The target was a universal stress protein from Corynebacterium, with this sequence: MNLLVAIPAGWAHEHGEALIRGACRAAHLMGMEHIHLVATADDLPDLAIHAAAHSAELPSGFQLCQRGACAVFTEQHSVLIDAPFLLRLGRVRGLVEV

The starting design was a minibinder of 91 residues: GEEEFKKLRDFVFDNFDLDDPSEESAKKSIRAVIKEAKKLGYEKESIRVVPFSDDLPAIAIRFRSKKDGDFVIILIPIPPPDYEEILEEFQ

Structure prediction before any mutation:
């Protein structure tokens, strides 16, 4: 079971924490273990910063997604899925390369 | 399965006009997603407004795969100009 969250462009800067926490709350209430935040490349760094800041609250199936590429975040690890995506996220605290 | 889900996820990325929050753009994107989901073997079960965060509702569209019965829920957190008009089209 998969939850997709379509992130409006430009929202991550001001609403990044609310987007991360809202997605996790929605997945919990709906019983969804896999969450995919789908966002433009310009929003991904801010979403990654907020995901890393709240890593203890993230489910194991939490992913930030650009087209064809996803990064998985957990309390202790982030799993690289695609090298171009990693280059954008490589400086986010808590991100771990696979 | 997983292949159909990845295609739907990529379609959402390609086809939501995330730069235009207007009601008409949202309707267009939702129409496209429902049509593509049907082609990928999903059936729409519901569309509704849900709380997403304190001041931010979202439109939730629930799909079920005809092949394996798995669920996909698409959430679209949008500021609420006219959610009722959006939902009216898709009820």

The site centred on the target's first strand, N2 to I7, which paired through backbone hydrogen bonds with the binder's third strand. The binder's first helix lay over target residues L4, H36, V38 and C65, while its first strand met the target helix carrying A18 and L19. All structures and binding outcomes here are computed predictions, untested by experiment. Each variant was built on the best design so far, called the parent sequence, and every substitution was in the binder.

By the model's reckoning, the F5D variant was a far weaker binder than the parent sequence. F5, in the binder's first helix, had rested against target residues N2, L4 and H36, and with aspartate there the complex could not be placed reliably. A short, charged side chain probably could not replace the broad nonpolar face of the ring.

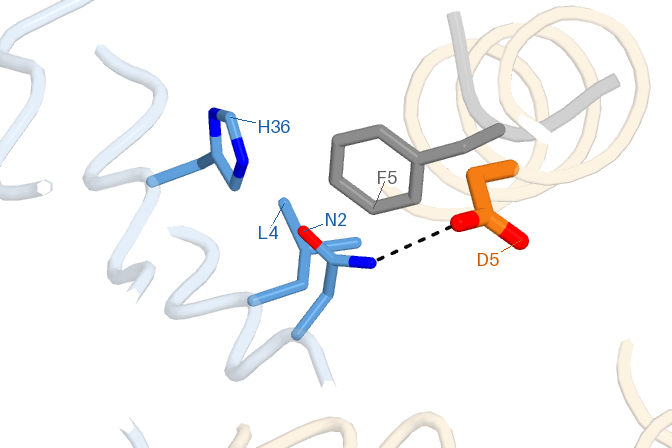
F5D is shown beside target residues N2, L4 and H36, with the old side chain in gray, the new one in orange and the target's residues in blue. Only one of the repeated predictions is pictured each time, with dashes for its possible hydrogen bonds; the description keeps to bonds found in a majority of the models.

The variant combining R9N, D10Q and D19V was predicted to engage the target far less strongly than the parent sequence. In the binder's first helix, R9 had lain against target L4, H36 and C65 and hydrogen-bonded to H36, while D10 had touched target R67 and bonded to the backbone of G68. Binder D19, in a loop, had only grazed target A9. No dependable arrangement emerged, and the loss could not be assigned to any one substitution.

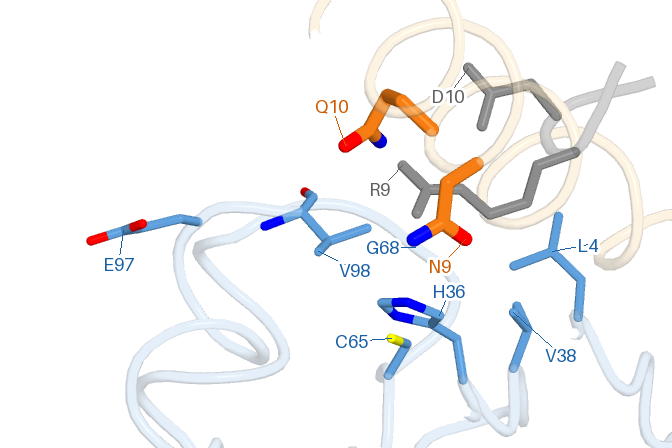
R9N and D10Q are shown with target residues including L4, H36, C65 and G68.

With F52H, I73R and L75E, the modelled variant looked like a much worse binder than the parent sequence. Binder F52 had nestled among target V5, L19, G22 and A23. Binder I73 and L75 had formed much of the strand pairing, their side chains covering target L3 and its nonpolar neighbours. Burying polar or charged groups costs them their contact with water, which may explain why no convincing complex formed.

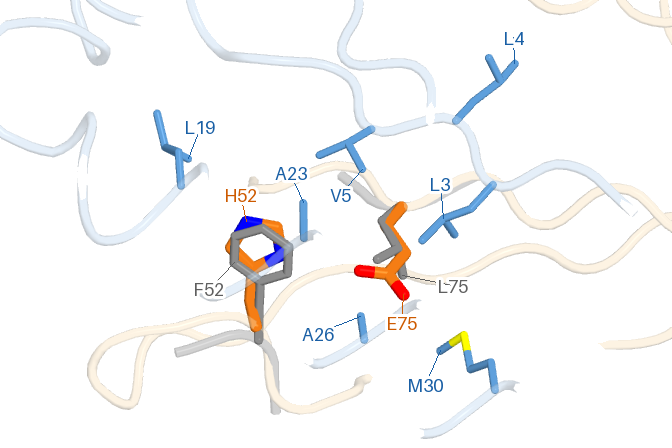
F52H and L75E are overlaid on the parent's pose near target L3, V5, L19 and A23.

For I78G, computed binding was on par with that of the parent sequence. This residue, in the loop after the binder's third strand, only brushed target W11 as either isoleucine or glycine. Its side chain apparently added little, and the substitution was not kept.

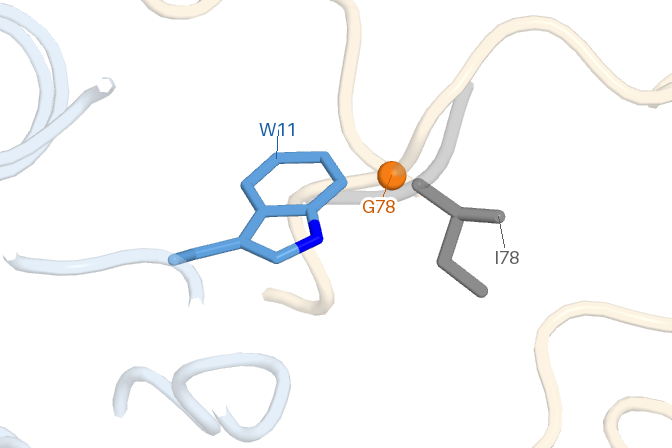
I78G is shown beside target W11.

The predicted effect of S53N was that binding became neither stronger nor weaker. Serine, in the binder's first strand, had sat against target A18, whereas asparagine made only glancing contact. That small contact seemed to matter little, and serine stayed.

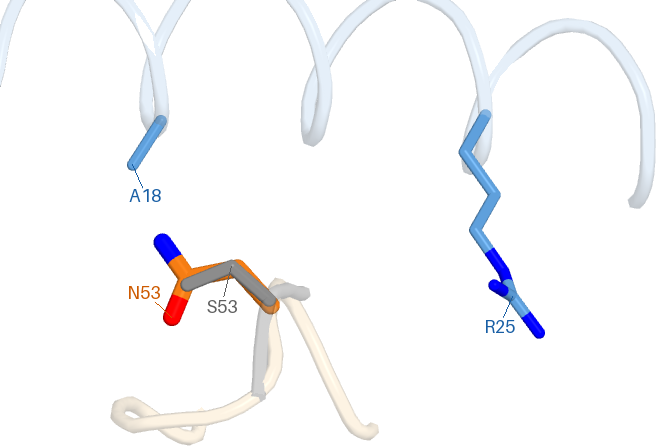
S53N is shown with target A18 and R25.

For P77D, the prediction was greatly weakened binding relative to the parent sequence. Binder P77, just past the pairing strand, had leaned on target V5, and the variant had no trustworthy placement. Proline both restrains the backbone and offers a nonpolar ring, so added flexibility or a charge next to the valine could have been responsible.

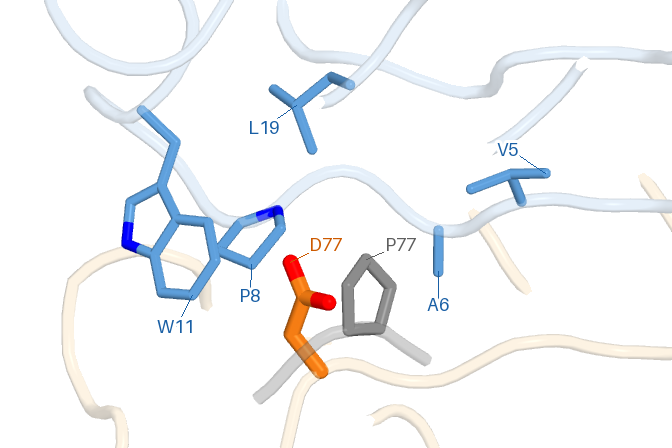
P77D is overlaid on the parent's pose near target V5, W11 and L19.

The model rated the R9D variant a far weaker binder than the parent sequence. Arginine had stretched across target L4, H36 and C65, but with aspartate no reliable complex was found. The substitution shortened the side chain and reversed its charge, so reach, positive charge or both probably mattered here.

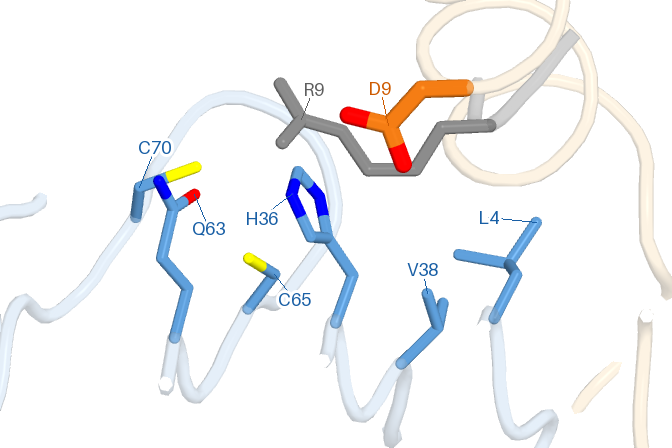
R9D is shown with target residues including L4, H36, V38 and C65.

A variant carrying L18K, F71L and P77T was computed to engage the target much less strongly than the parent sequence. Binder loop residue L18 had lain along target A6 to A9, with a backbone hydrogen bond to A9; lysine touched A9 and T40 and lacked that bond. Binder L71 preserved the contacts of F71 with target M1 and N2. Binder T77 traded proline's packing against target V5 for a hydrogen bond to the A6 backbone, and binder D70 lost its bond to target M1. Given P77D, losing the proline was a plausible cause, though it was not isolated.

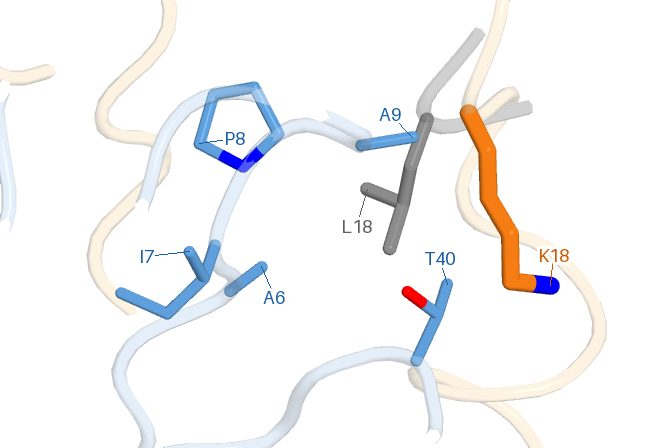
L18K is shown with target A6, I7, P8, A9 and T40.

In the model, D19Y looked like neither a better nor a worse binder than the parent sequence. Tyrosine settled against target A9, which aspartate had hardly reached from the binder's loop. The added contact brought no evident benefit and was not carried forward.

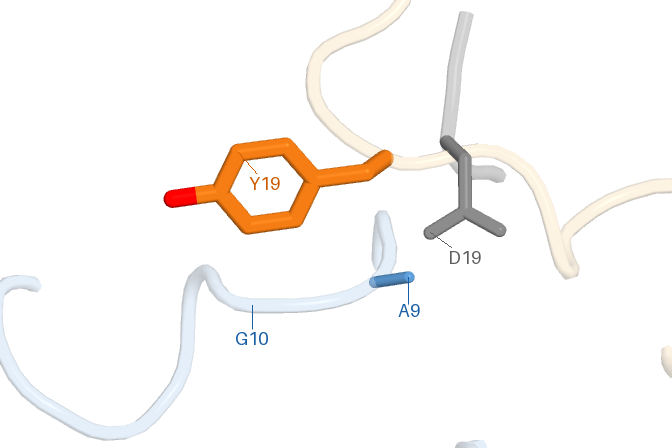
D19Y is shown beside target A9 and G10.

The L18R variant's predicted binding was level with that of the parent sequence. Arginine touched target A9 and T40, giving up leucine's contacts with A6, I7 and P8 and the backbone bond to A9. Those interactions therefore seemed dispensable, however substantial they looked in the structure. With nothing gained, leucine was retained.

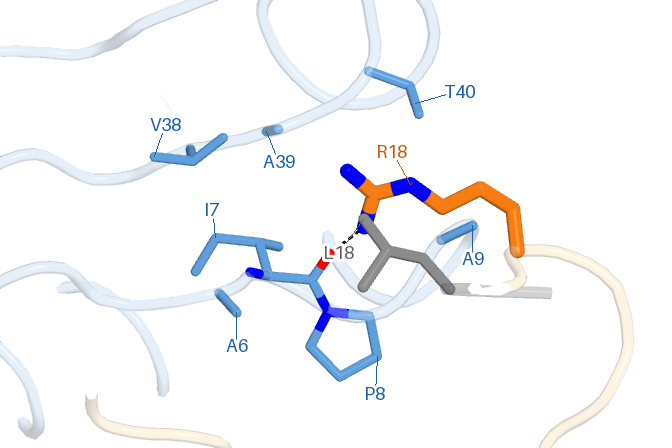
L18R is shown with target residues including A6, P8, A9 and T40.

The expected effect of R9I was much weaker binding. Isoleucine might have seemed a natural partner for target L4, yet the variant found no well-defined position on the target. Nonpolar character alone was apparently insufficient: isoleucine branches close to the backbone and has neither the length nor the charged tip of arginine.

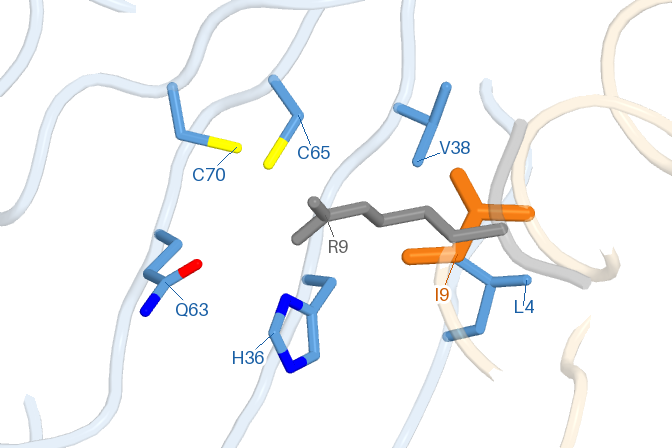
R9I is shown with target residues including L4, H36, V38 and C65.

For D70A, L75F and P77E together, the computed verdict was sharply weakened binding. Binder D70 had hydrogen-bonded to the backbone of target M1, L75 had covered target L3 and V5, and P77 had also met V5. The variant gave no credible complex to inspect. Another acid at position 77 recalled P77D, but crowding by phenylalanine or removal of the aspartate could also have contributed.

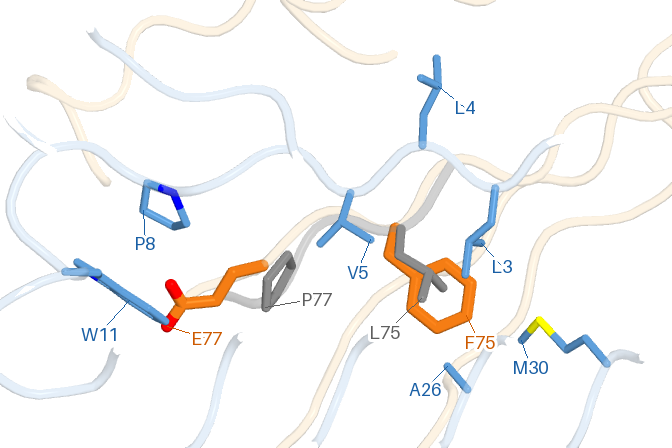
L75F and P77E are overlaid on the parent's pose near target L3, V5, P8 and W11.

The E4Q, R9K and L18K variant was, by the model's estimate, a weaker binder than the parent sequence. Position 4 of the binder's first helix had no lasting target contact before or after. Binder K9 lay against target L4, H36 and V38, without arginine's C65 contact or hydrogen bond to H36, while binder K18 merely skimmed target A9. Contacts thinned in two places, and they did not reveal which substitution was responsible.

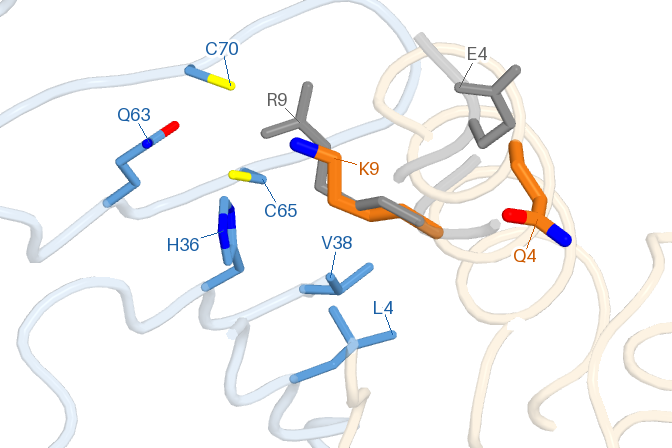
R9K and E4Q are shown with target residues including L4, H36 and V38.

With R9M, L18I and I78L, the binder was predicted to engage the target far less strongly than the parent sequence did. No firm placement emerged. Binder loop positions 18 and 78 had each tolerated a more drastic substitution, so suspicion fell on position 9. Methionine is long and flexible but uncharged, which hinted, without proof, that length alone was not enough beside target H36.

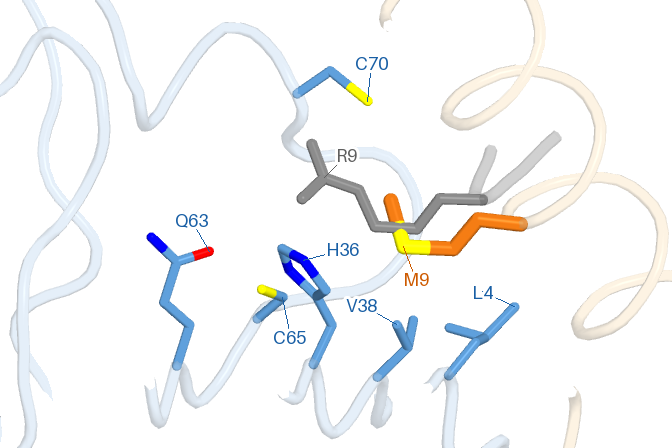
R9M is shown with target residues including L4, H36, V38 and C65.

The modelled L18Q variant looked about as good a binder as the parent sequence. Glutamine kept only a faint contact with target A9, in place of leucine's packing and backbone bond. Like L18R, it suggested that little depended on this side chain, and it was not adopted.

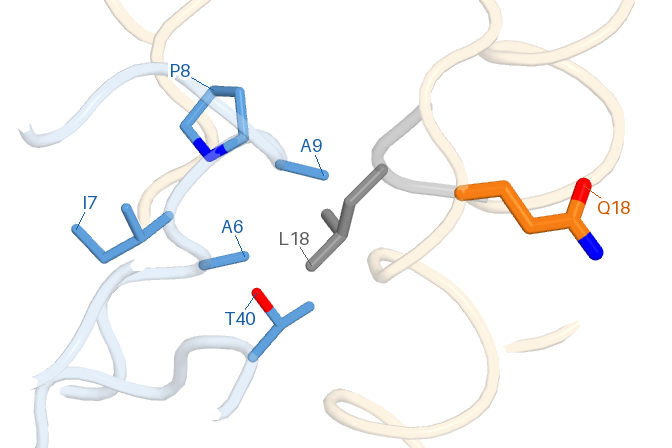
L18Q is shown with target A6, I7, P8, A9 and T40.

For the R9Q, F13Y and P77L variant, computed binding was far weaker than that of the parent sequence. F13, in the binder's first helix, had fitted against target V38, A39, Q66 and R67. Whether a hydroxyl could fit there remained unknown, because the complex was too uncertain to read and the other substitutions altered two positions already seen to be sensitive.

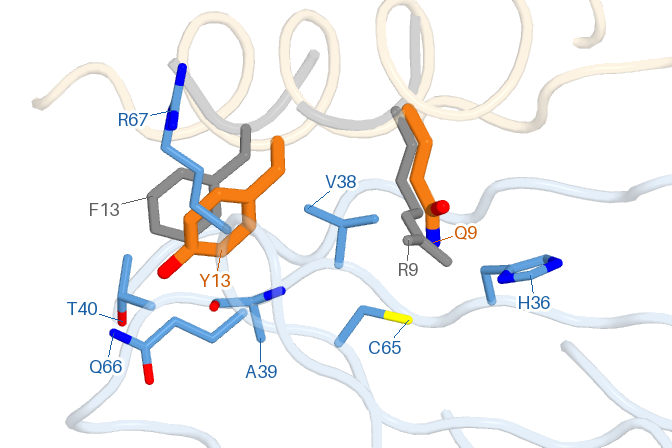
F13Y and R9Q are overlaid on the parent's pose near target H36, V38, Q66 and R67.

The predicted effect of F5W, L18E and F71M together was a large loss of binding. The original residues had met the target around L4, A9 and M1 respectively, and their replacements could not be located with confidence. Tryptophan may have been too bulky for the space F5 occupied, but the new charge in the loop or the missing ring on the pairing strand could not be excluded.

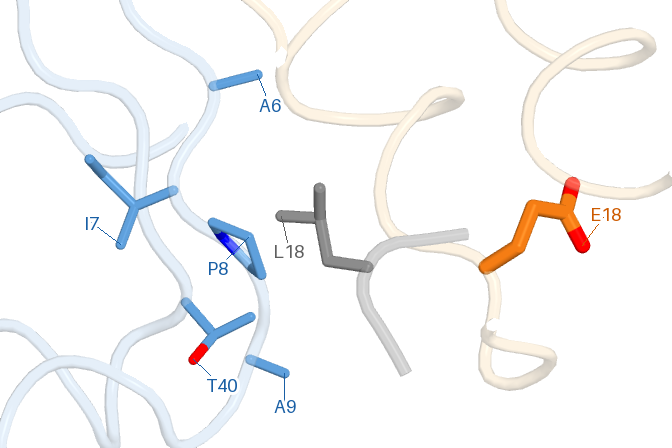
L18E is overlaid on the parent's pose near target A6, P8, A9 and T40.

For P79F, the prediction was improved binding relative to the parent sequence. Proline, in the loop beyond the binder's pairing strand, had touched target W11. Phenylalanine kept that contact and also reached target H15, so its larger aromatic face probably covered this ring-bearing patch more fully. The variant became the new parent sequence.

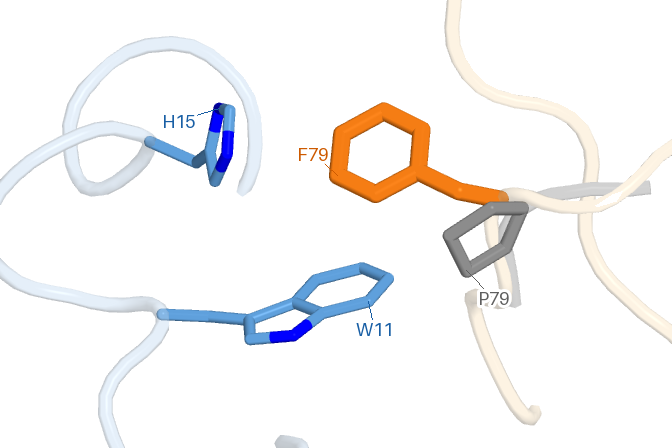
P79F is shown beside target W11 and H15.

Adding R9K, F52Y and L75I gave, by the model's reckoning, a stronger binder than the parent sequence carrying P79F. Binder K9 lost the hydrogen bond to target H36 but kept the positive charge and the parent's packing against target L4, H36, V38 and C65. Binder Y52 still lay against target V5, L19 and G22, and now hydrogen-bonded to the backbone of L19 and A23. Binder I75 preserved the strand pairing and the contacts with target L3 and V5. Elsewhere, binder L56 gained contact with target A18 and L19, while binder D10, D70 and I73 stopped packing against target R67, M1 and M30 respectively. The tyrosine hydroxyl offered an attractive explanation, though no variant tested it alone. All three substitutions were kept.

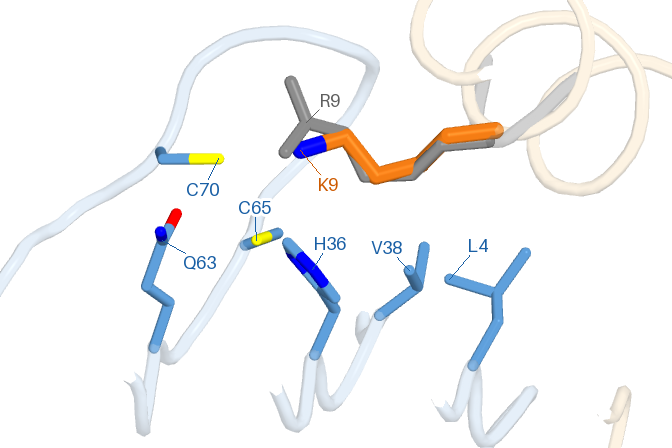
R9K is shown with target residues including L4, H36, V38 and C65.

The best design overall carried R9K, F52Y, L75I and P79F. Its interface was modelled with confidence, and it was predicted to bind far better than the starting design. Its sequence was: GEEEFKKLKDFVFDNFDLDDPSEESAKKSIRAVIKEAKKLGYEKESIRVVPYSDDLPAIAIRFRSKKDGDFVIIIIPIFPPDYEEILEEFQ

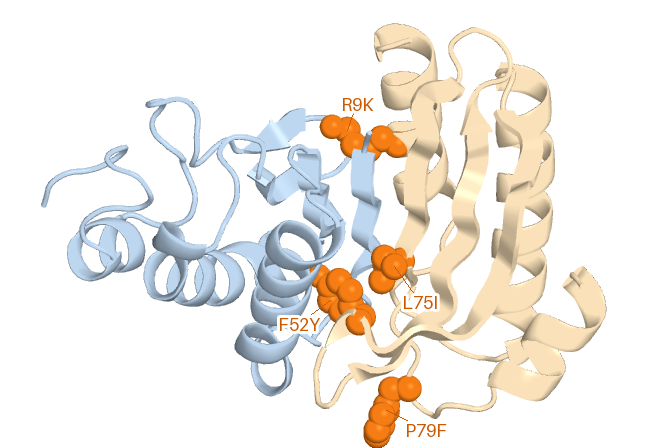
The whole final complex is shown with the target in pale blue, the binder in pale orange and the side chains that differ from the start as orange spheres.

The predictions favored a binder that paired its residues 71, 73 and 75 with the backbone of target N2, L4 and A6, and covered target L3 and V5 with nonpolar side chains such as I73, I75 and P77. On the binder's first helix, they favored phenylalanine at position 5 and a long, positively charged residue at position 9, where lysine served in the best design without a hydrogen bond to target H36. Binder F13 and a salt bridge from binder D14 to target R67 completed that side, although neither was tested alone. Aromatic rings suited the other side, with binder F79 against target W11 and binder Y52 against the helix bearing target L19. Binder positions 18, 19, 53 and 78 accepted the single substitutions tried but gained nothing. The clearest things to avoid were aspartate at binder positions 5, 9 or 77 and isoleucine at position 9. Less directly, the combined variants argued against other uncharged residues at position 9, other replacements for P77, and charges at positions 73 and 75 of the pairing strand.